# Antibody Fv mutations against a molybdopterin synthase sulfur carrier subunit

Target, the molybdopterin synthase sulfur carrier subunit from Paracoccaceae (unprefixed residues): MVEINLWSGLRRLAGDQVVIPVTGSTVRAILDALVAAHPALAPVIKAGVSVSVNGEIVTDLNAPVAETDEVYLIQRIKGG

Starting Fv (heavy chain H:, light chain L:, each numbered sequentially): VH: QVQLQESGPGLVEPSGTLSLTCAVSGGSISDDPGWTWVRQTPGTGLEWIGEIHLKVGTFYNPSLKSRVTISVDKSKNQFSLKLSSVIAADTAAYYCARHDFYDGYFDYWGQGTLVTVSS VL: DIQMTQSPSSLSASVGDRVSITCRASQNIDLIVNWYQQKPGKAPKLLINADGNLASGVPSRVSGSGSGTDFTLTISSLQSEDFATYYCQQGLVIPLTFGQGTKVEIK

Backbone model:
């Protein structure tokens, strides 16, 4: 399973958890699995979040994700 | 218990570079999630400058992004701020702070250091 | 950027008074607000985090409420150590932004 790390602002939307294991092999799949596990996260994820994989922001939702990857959801970055 | 302390020159000439260091004691900078700079003026209040998170990345306020660099020196247990091309509006009290990514707020702050951009 | 607008800018109160400070976000930030207290010459101190929990050492007379765009910090019985400036801060969107502050002064 892939462990998704959430910033603290999402804790109450994620059943008081900040590390959530999900099944998936792409950024899209793990985000879909996260919302399925915790539906209260859907509005924040739909509005946009930034995804960091192994210390790099990933914009391609089809990018592969391995079970050993360090995955973080971070705040949406406003374009300026 | 983690403690943070800002240091650096209190005066910077216009168009020069503001350079500050935050020394971390009572814990390892490598063990904690995010290291942040915030500044404050009486007129503009608190302004988030940016944050470096050793596992997630480095993030800057878009209003400052072209002029700001935040970096970590693990061997000295310190992180730093550089702000280039300074102007009078950059005169402020500068704070370093810890942002606990999981617990989610700025829980430890330095005492603050005043930096004045002289004209 | 998300603007955080506090009301009032300042207020005068006596020990024992109930005090409420409001903060309005320029767009929906769900529950993702933090509150800080700052005394002259000191760094801000966290009071209430985005989880809705009081920070360590914060007395139970301090509470937060609200969601969406409208948030309130309440001090139920003001004490002498509560005279300070209070800030709200949104944690949903980078850049993270603070309210302009509310100064609570002795009457």
């Amino acid at each position: 399973m892939v462990e998704i790390n959430l910033w603290s602002g999402l804790r109450r939307l994620a059943g008081d958890q900040v590390v959530i294991p999900v099944t998936g092999s792409t950024v899209r799949a793990i985000l879909d699995a996260l919302v399925a596990a915790h539906p209260a996260l859907a509005p924040v994820i739909k509005a946009g979040v930034s995804v960091s994989v192994n210390g790099e922001i990933v914009t391609d939702l089809n990018a592969p994700v391995a079970e050993t990857d360090e995955v973080y959801l971070i705040q949406r970055i406003k374009g300026g | 218990q983690v403690q943070l302390q800002e240091s650096g020159p209190g005066l910077v000439e216009p168009s020069g570079t503001l350079s500050l260091t935050c020394a971390v004691s009572g814990g390892s900078i490598s063990d904690d999630p995010g290291w942040t700079w915030v500044r404050q003026t009486p007129g503009t209040g608190l302004e988030w400058i940016g944050e470096i998170h050793l596992k997630v990345g480095t993030f800057y306020n878009p209003s400052l992004k072209s002029r700001v660099t935040i970096s970590v020196d693990k061997s000295k247990n310190q992180f730093s701020l550089k702000l280039s091309s300074v102007i009078a509006a950059d005169t402020a009290a500068y704070y370093c702070a810890r942002h606990d990514f999981y617990d989610g707020y700025f829980d430890y702050w330095g005492q603050g250091t005043l930096v004045t951009v002289s004209s | 950027d998300i603007q955080m607008t506090q009301s009032p800018s300042s207020l005068s109160a006596s020990v024992g008074d109930r005090v409420s400070i409001t903060c309005r976000a320029s767009q929906n930030i769900d529950l993702i607000v933090n509150w800080y207290q700052q005394k002259p010459g000191k760094a801000p101190k966290l009071l209430i985090n985005a989880d809705g929990n009081l920070a360590s050492g914060v007395p139970s007379r301090v509470s937060g409420s609200g969601s969406g765009t409208d948030f309130t910090l309440t001090i139920s019985s003001l004490q002498s150590e509560d005279f300070a400036t209070y800030y709200c801060q949104q944690g949903l969107v980078i850049p993270l932004t603070f309210g302009q502050g509310t100064k609570v002064e002795i009457k």

All structures and binding outcomes were predicted from modelled interfaces, and none was measured.

## Trial 1: H:Tyr102→Phe, L:Leu31→Ser

With H:Tyr102→Phe and L:Leu31→Ser, predicted binding fell far below that of the starting design. H:Tyr102 in CDR-H3 had hydrogen-bonded to Asn5 and lain against Val18 and Val19, while L:Leu31 in CDR-L1 touched Arg12. Removing the hydroxyl or shortening the leucine could have mattered, but the variant could not be placed reliably.

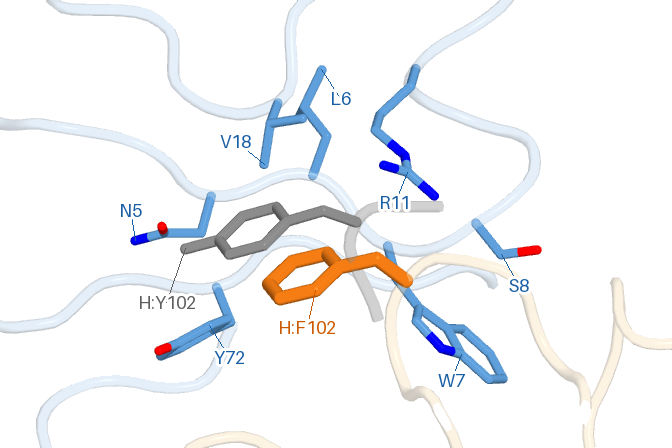
H:Tyr102→Phe near Asn5, Arg11 and Val18, with the old side chain gray, the new one orange and target residues blue. Here and below, any dashes link polar atoms that lie close in one sampled model; a bond that most other predictions lack is treated as absent in the text.

## Trial 2: H:Val56→Tyr, H:Asp103→Thr, L:Asp51→Tyr, L:Gly91→Arg

Combining H:Val56→Tyr, H:Asp103→Thr, L:Asp51→Tyr and L:Gly91→Arg was strongly disfavored by the calculation. Both aspartates had formed salt bridges with the helical Arg11, which now lost those partners. Bulk was also added where H:Val56 met Tyr72 and Ile74, and where the L:Gly91 backbone bonded to Trp7 and Gln75. No dependable pose emerged to separate these effects.

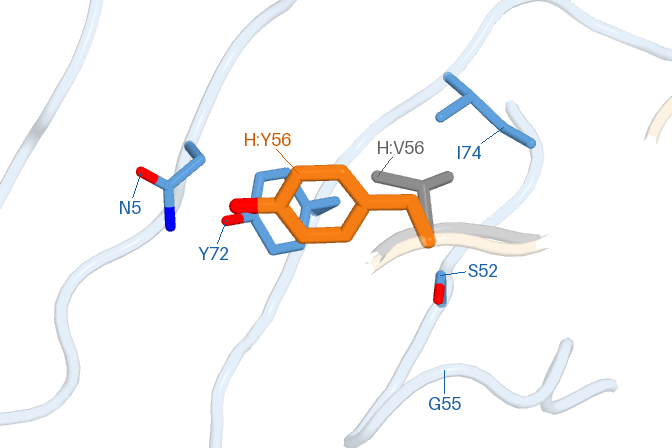
H:Val56→Tyr laid onto the earlier design's pose, near Ser52, Tyr72 and Ile74.

## Trial 3: H:Gly104→Leu, L:Leu92→His

The pair H:Gly104→Leu and L:Leu92→His was inferior by the score. The glycine backbone had bonded to Ser8, and L:Leu92 in CDR-L3 had rested on Trp7. Both mutations therefore altered the fit around one target loop, although the uncertain pose left the cause open.

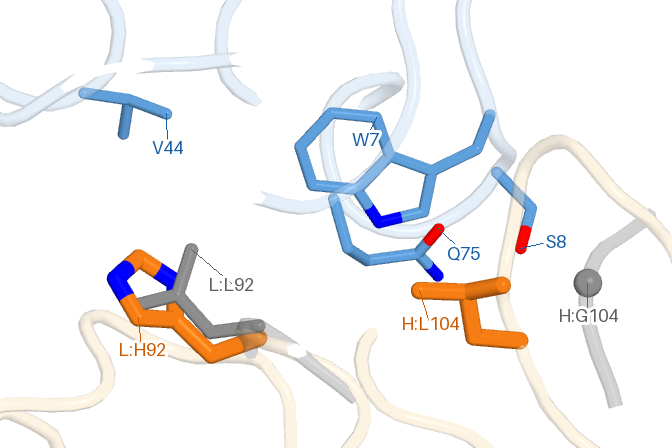
L:Leu92→His and H:Gly104→Leu laid onto the earlier design's pose, near Trp7, Ser8 and Gln75.

## Trial 4: H:Phe101→Arg, L:Ile94→Pro

After H:Phe101→Arg and L:Ile94→Pro, the modelled interface deteriorated sharply and its geometry became uncertain. H:Phe101 had nestled among Asn5, Leu6, Trp7, Tyr72 and Ile74, a largely nonpolar site probably ill-suited to a charge. L:Ile94 had paired its backbone with Arg76 and Lys78, and proline lacks the amide hydrogen used in such pairing.

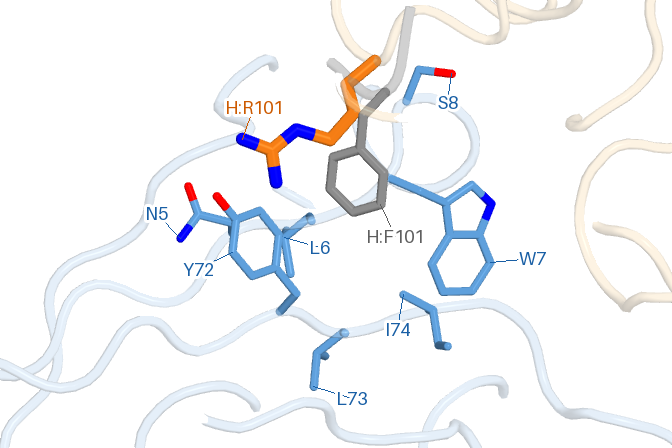
H:Phe101→Arg laid onto the earlier design's pose, near Leu6, Trp7, Tyr72 and Ile74.

## Trial 5: H:Asp103→Thr, H:Gly104→His

H:Asp103→Thr with H:Gly104→His left predicted binding essentially unchanged, and the starting design was kept. The pose shifted: a salt bridge to Arg11 and a backbone bond to Ser8 gave way to threonine touching Ser8 and histidine touching Trp7. The new packing may have offset the lost polar contacts.

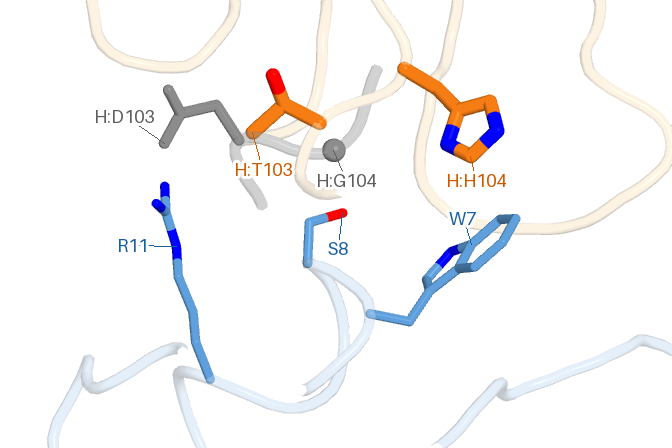
H:Asp103→Thr and H:Gly104→His beside Trp7, Ser8 and Arg11.

## Trial 6: H:Lys55→Arg, L:Ile32→Glu

With H:Lys55→Arg and L:Ile32→Glu, the modelled interface improved greatly, making this the best design so far. In CDR-H2, arginine kept the lysine's Glu70 salt bridge and Tyr72 contact and added a backbone bond to the target's Gly55. In CDR-L1, glutamate still touched Gly9 but also formed a salt bridge with Arg12, as L:Asp51 now did. Better charge pairing with this basic helix was a plausible explanation, though neither mutation was tested alone.

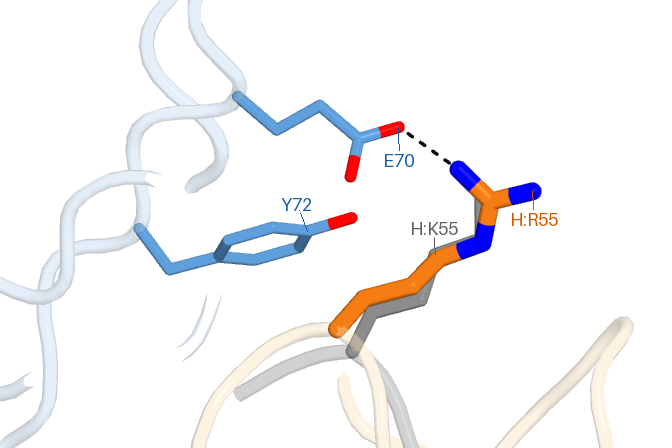
H:Lys55→Arg beside Glu70 and Tyr72.

## Trial 7: H:Gly57→Leu, L:Leu92→Tyr

Adding H:Gly57→Leu and L:Leu92→Tyr reduced predicted binding relative to trial 6. L:Tyr92 gained a backbone bond to Gln75 but lacked the earlier Gly9 contact. H:Leu57 reached the target's Ile57, while H:Phe59 lost Ile57 and Arg76, and H:Arg55 lost its bond to Gly55. The new bulk may have unsettled CDR-H2.

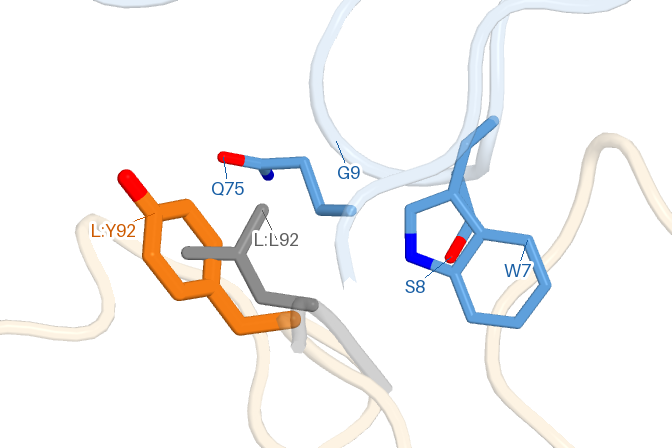
L:Leu92→Tyr near Trp7, Gly9 and Gln75.

## Trial 8: H:Arg55→Lys, H:Phe101→Leu, L:Ile94→Tyr, L:Pro95→Phe

The set H:Arg55→Lys, H:Phe101→Leu, L:Ile94→Tyr and L:Pro95→Phe scored far below trial 6. Lysine preserved the arginine's contacts, but H:Leu101 no longer reached Asn5, Leu6, Tyr72 or Ile74. L:Tyr94 added a hydrogen bond to Trp7 and contact with Ile74, whereas L:Phe95 gave up the proline's contact with Ile77. Underfilling the phenylalanine's site probably contributed.

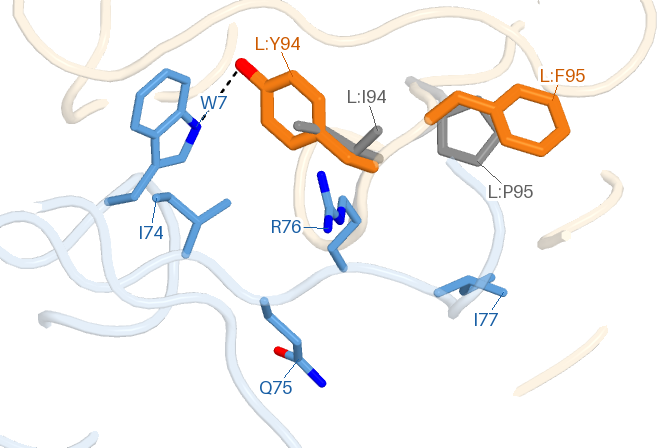
L:Ile94→Tyr and L:Pro95→Phe near Trp7, Ile74, Arg76 and Ile77.

## Trial 9: H:Gly104→Asn, L:Leu92→Met

When H:Gly104→Asn was paired with L:Leu92→Met, predicted binding dropped steeply. Asparagine only grazed Trp7 and Ser8, without the glycine's backbone bond. Methionine touched Gln75 but lost the Trp7 bond and Gly9 contact. H:Phe101 also left Asn5 and Leu6, suggesting a looser hold on this strand and the following loop.

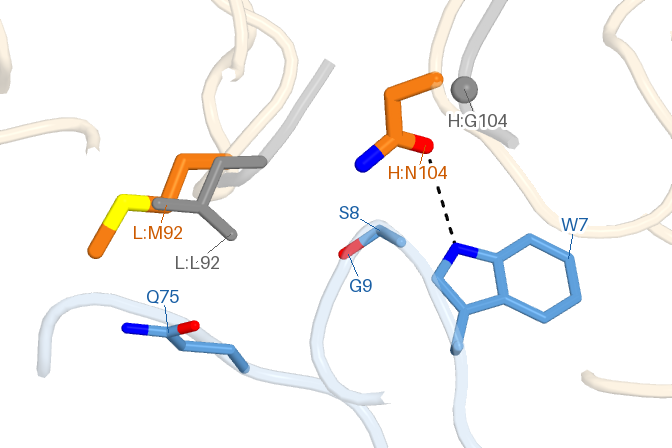
L:Leu92→Met and H:Gly104→Asn near Trp7, Ser8, Gly9 and Gln75.

## Trial 10: H:Val56→Gly, L:Ile94→Leu

H:Val56→Gly together with L:Ile94→Leu was disfavored by the calculation. L:Leu94 retained backbone pairing with Gln75 and Ile77 and extended its packing to Ile74. H:Gly56 kept the backbone bond to Ser52 but had no side chain to cover Tyr72 and Ile74, which seemed the likelier cost.

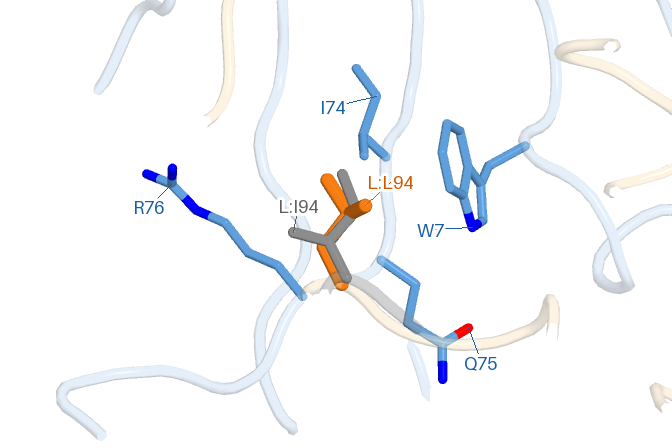
L:Ile94→Leu near Trp7, Ile74 and Arg76.

## Trial 11: H:Leu54→Pro, H:His99→Met, H:Phe101→Leu, L:Val93→Pro

With H:Leu54→Pro, H:His99→Met, H:Phe101→Leu and L:Val93→Pro, the design was much inferior by the score and had no reliable pose. H:Leu54 had made no lasting contact, but H:His99 had touched Trp7, and L:Val93 had lain along Gln75, Arg76 and Ile77. The prolines could have distorted their loops, and the ring of H:Phe101 was again missing.

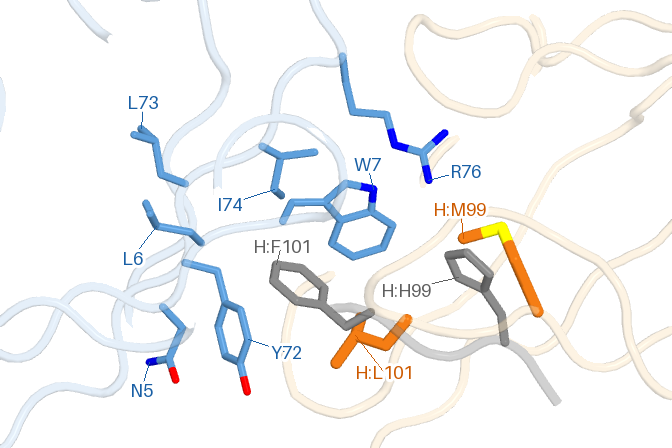
H:Phe101→Leu and H:His99→Met near Trp7, Tyr72 and Ile74.

## Trial 12: H:Phe101→Trp, H:Gly104→His, L:Leu31→Tyr, L:Ile94→Leu

Introducing H:Phe101→Trp, H:Gly104→His, L:Leu31→Tyr and L:Ile94→Leu greatly reduced predicted binding. Larger side chains entered beside Trp7, Ser8 and Arg12, and tryptophan may have overfilled the phenylalanine's site. Without a trustworthy pose this remained conjecture, particularly as H:His104 had been tolerated in trial 5.

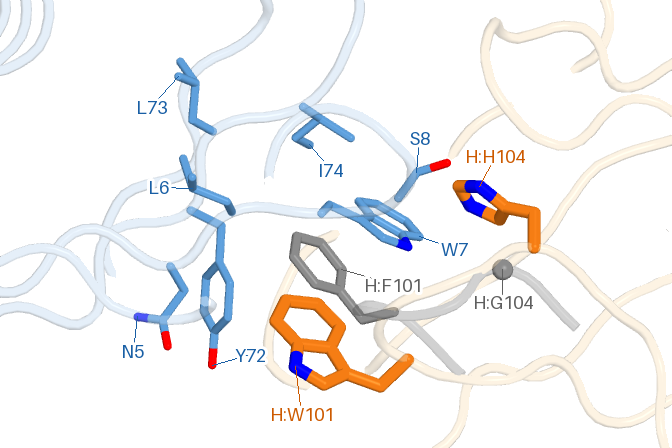
H:Phe101→Trp and H:Gly104→His near Trp7, Ser8, Tyr72 and Ile74.

## Trial 13: H:Arg55→Lys, L:Asp30→Asn, L:Leu92→Tyr, L:Ile94→Leu

The combination of H:Arg55→Lys, L:Asp30→Asn, L:Leu92→Tyr and L:Ile94→Leu was superior by the score and replaced trial 6 as the best design so far. Lysine maintained the bonds to Glu70 and Gly55, and L:Asn30 touched Arg12 as aspartate had. L:Tyr92 kept Trp7 and Gly9 while adding packing and a backbone bond at Gln75, and L:Leu94 gained Ile74.

Fuller coverage of this strand by CDR-L3 may have explained the gain. Both CDR-L3 mutations had appeared in disfavored designs, hinting that their companions were responsible in trials 7 and 10.

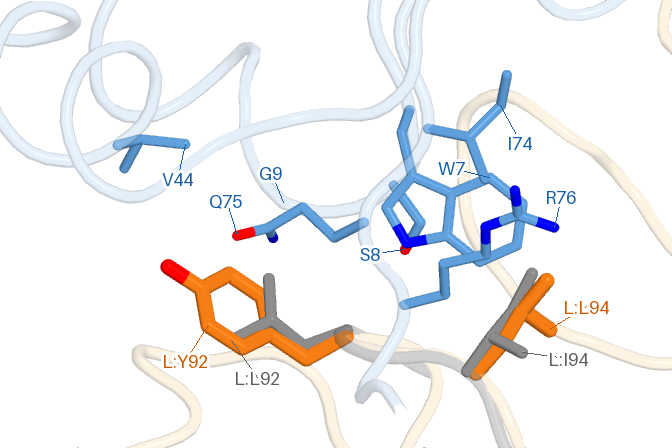
L:Ile94→Leu and L:Leu92→Tyr near Trp7, Gly9, Ile74 and Gln75.

## Trial 14: L:Leu31→Tyr, L:Leu94→Tyr

Under L:Leu31→Tyr and L:Leu94→Tyr, the modelled interface deteriorated markedly from trial 13. The tyrosines kept the leucines' partners: Arg12 for the first, and Trp7, Ile74 and Arg76 for the second. Elsewhere, H:Phe101 lost Asn5 and L:Tyr92 lost its bond to Gln75. Crowding was possible, but these small changes did not account for so large a decline.

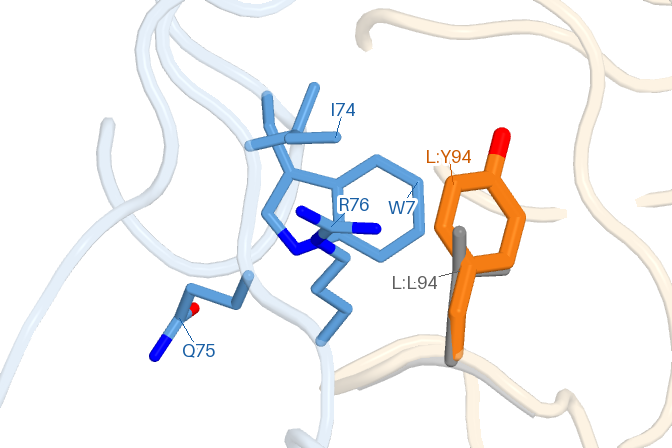
L:Leu94→Tyr near Trp7, Ile74 and Arg76.

## Trial 15: H:Gly57→Asp, H:Gly104→Ser, L:Gly91→Arg, L:Leu94→Ile

Together, H:Gly57→Asp, H:Gly104→Ser, L:Gly91→Arg and L:Leu94→Ile were heavily disfavored by the calculation. Serine hydrogen-bonded to Ser8, and isoleucine matched the leucine's contacts. However, L:Arg91 brought positive charge close to Arg12, probably causing repulsion. H:Asp57 met the target's Ile57 while H:Phe59 lost Ile57 and Ile74, echoing trial 7.

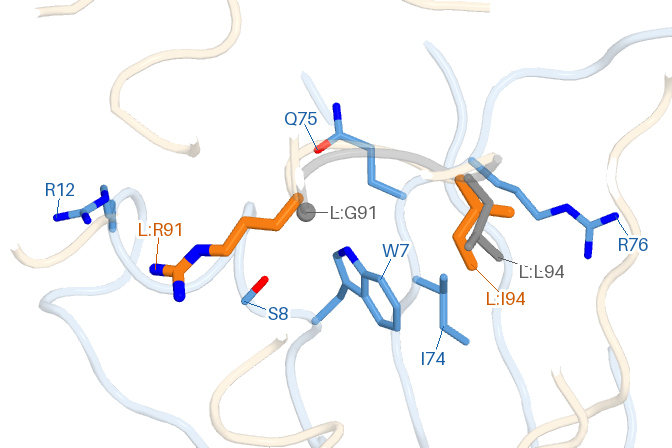
L:Leu94→Ile and L:Gly91→Arg near Trp7, Ser8, Arg12 and Ile74.

## Trial 16: H:Val56→Thr, L:Asn30→Tyr

H:Val56→Thr and L:Asn30→Tyr lowered predicted binding substantially. Threonine retained the valine's contacts but placed a hydroxyl against the hydrophobic Tyr72 and Ile74. L:Tyr30 lay against Leu13 instead of Arg12. Burying a polar group or uncovering Arg12 could have been costly, though the contacts did not settle which.

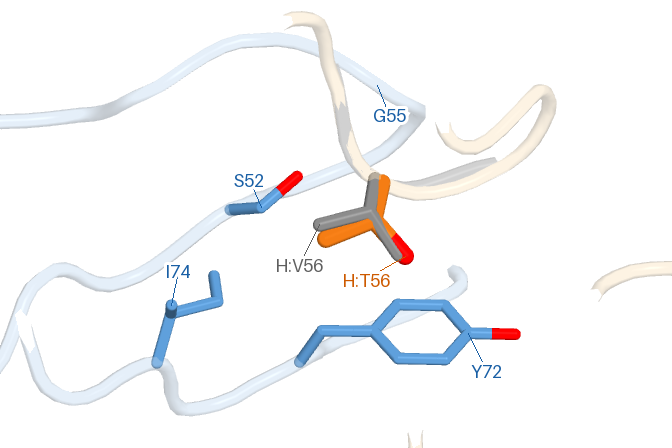
H:Val56→Thr near Ser52, Tyr72 and Ile74.

## Final design

Trial 13 gave the best design overall, far superior to the start by the score and with a confidently modelled interface. It carried L:Asp30→Asn, L:Ile32→Glu, L:Leu92→Tyr and L:Ile94→Leu, while H:Lys55 had been restored.

Final Fv: VH: QVQLQESGPGLVEPSGTLSLTCAVSGGSISDDPGWTWVRQTPGTGLEWIGEIHLKVGTFYNPSLKSRVTISVDKSKNQFSLKLSSVIAADTAAYYCARHDFYDGYFDYWGQGTLVTVSS VL: DIQMTQSPSSLSASVGDRVSITCRASQNINLEVNWYQQKPGKAPKLLINADGNLASGVPSRVSGSGSGTDFTLTISSLQSEDFATYYCQQGYVLPLTFGQGTKVEIK

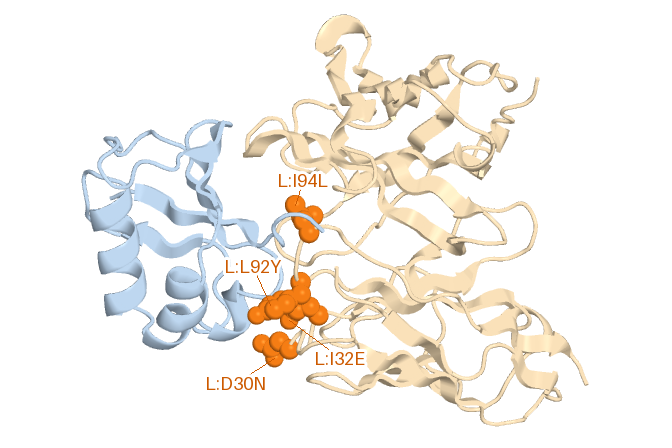
The final complex, with the target pale blue, the binder pale orange and side chains differing from the start as orange spheres.

## What the predictions favored

Because mutations were always made together, individual preferences remained inferences. The predictions favored covering the hydrophobic surface of Trp7, Tyr72 and Ile74 with H:Phe101, H:Val56 and L:Leu94. Every design that replaced the first two fared worse, whether the substitute was larger, smaller or more polar. Alongside them, H:Tyr102 bonded to Asn5, and H:Phe59 covered Ile57, Ile74 and Arg76.

Charge pairing was favored around this surface: acidic L:Glu32, L:Asp51 and H:Asp103 facing Arg11 and Arg12, and a basic residue at H:55 facing Glu70. The H:Asp103 bridge was dispensable in one shifted pose. In CDR-L3, the preferred arrangement had L:Tyr92, L:Val93 and L:Leu94 lying along Gln75 to Ile77, secured by backbone hydrogen bonds.

The calculations argued against positive charge near Arg12, proline at L:93 or L:94, and tyrosine at L:30, L:31 or L:94. Glycine remained the safest predicted choice at H:57, L:91 and H:104, although H:104 once tolerated histidine.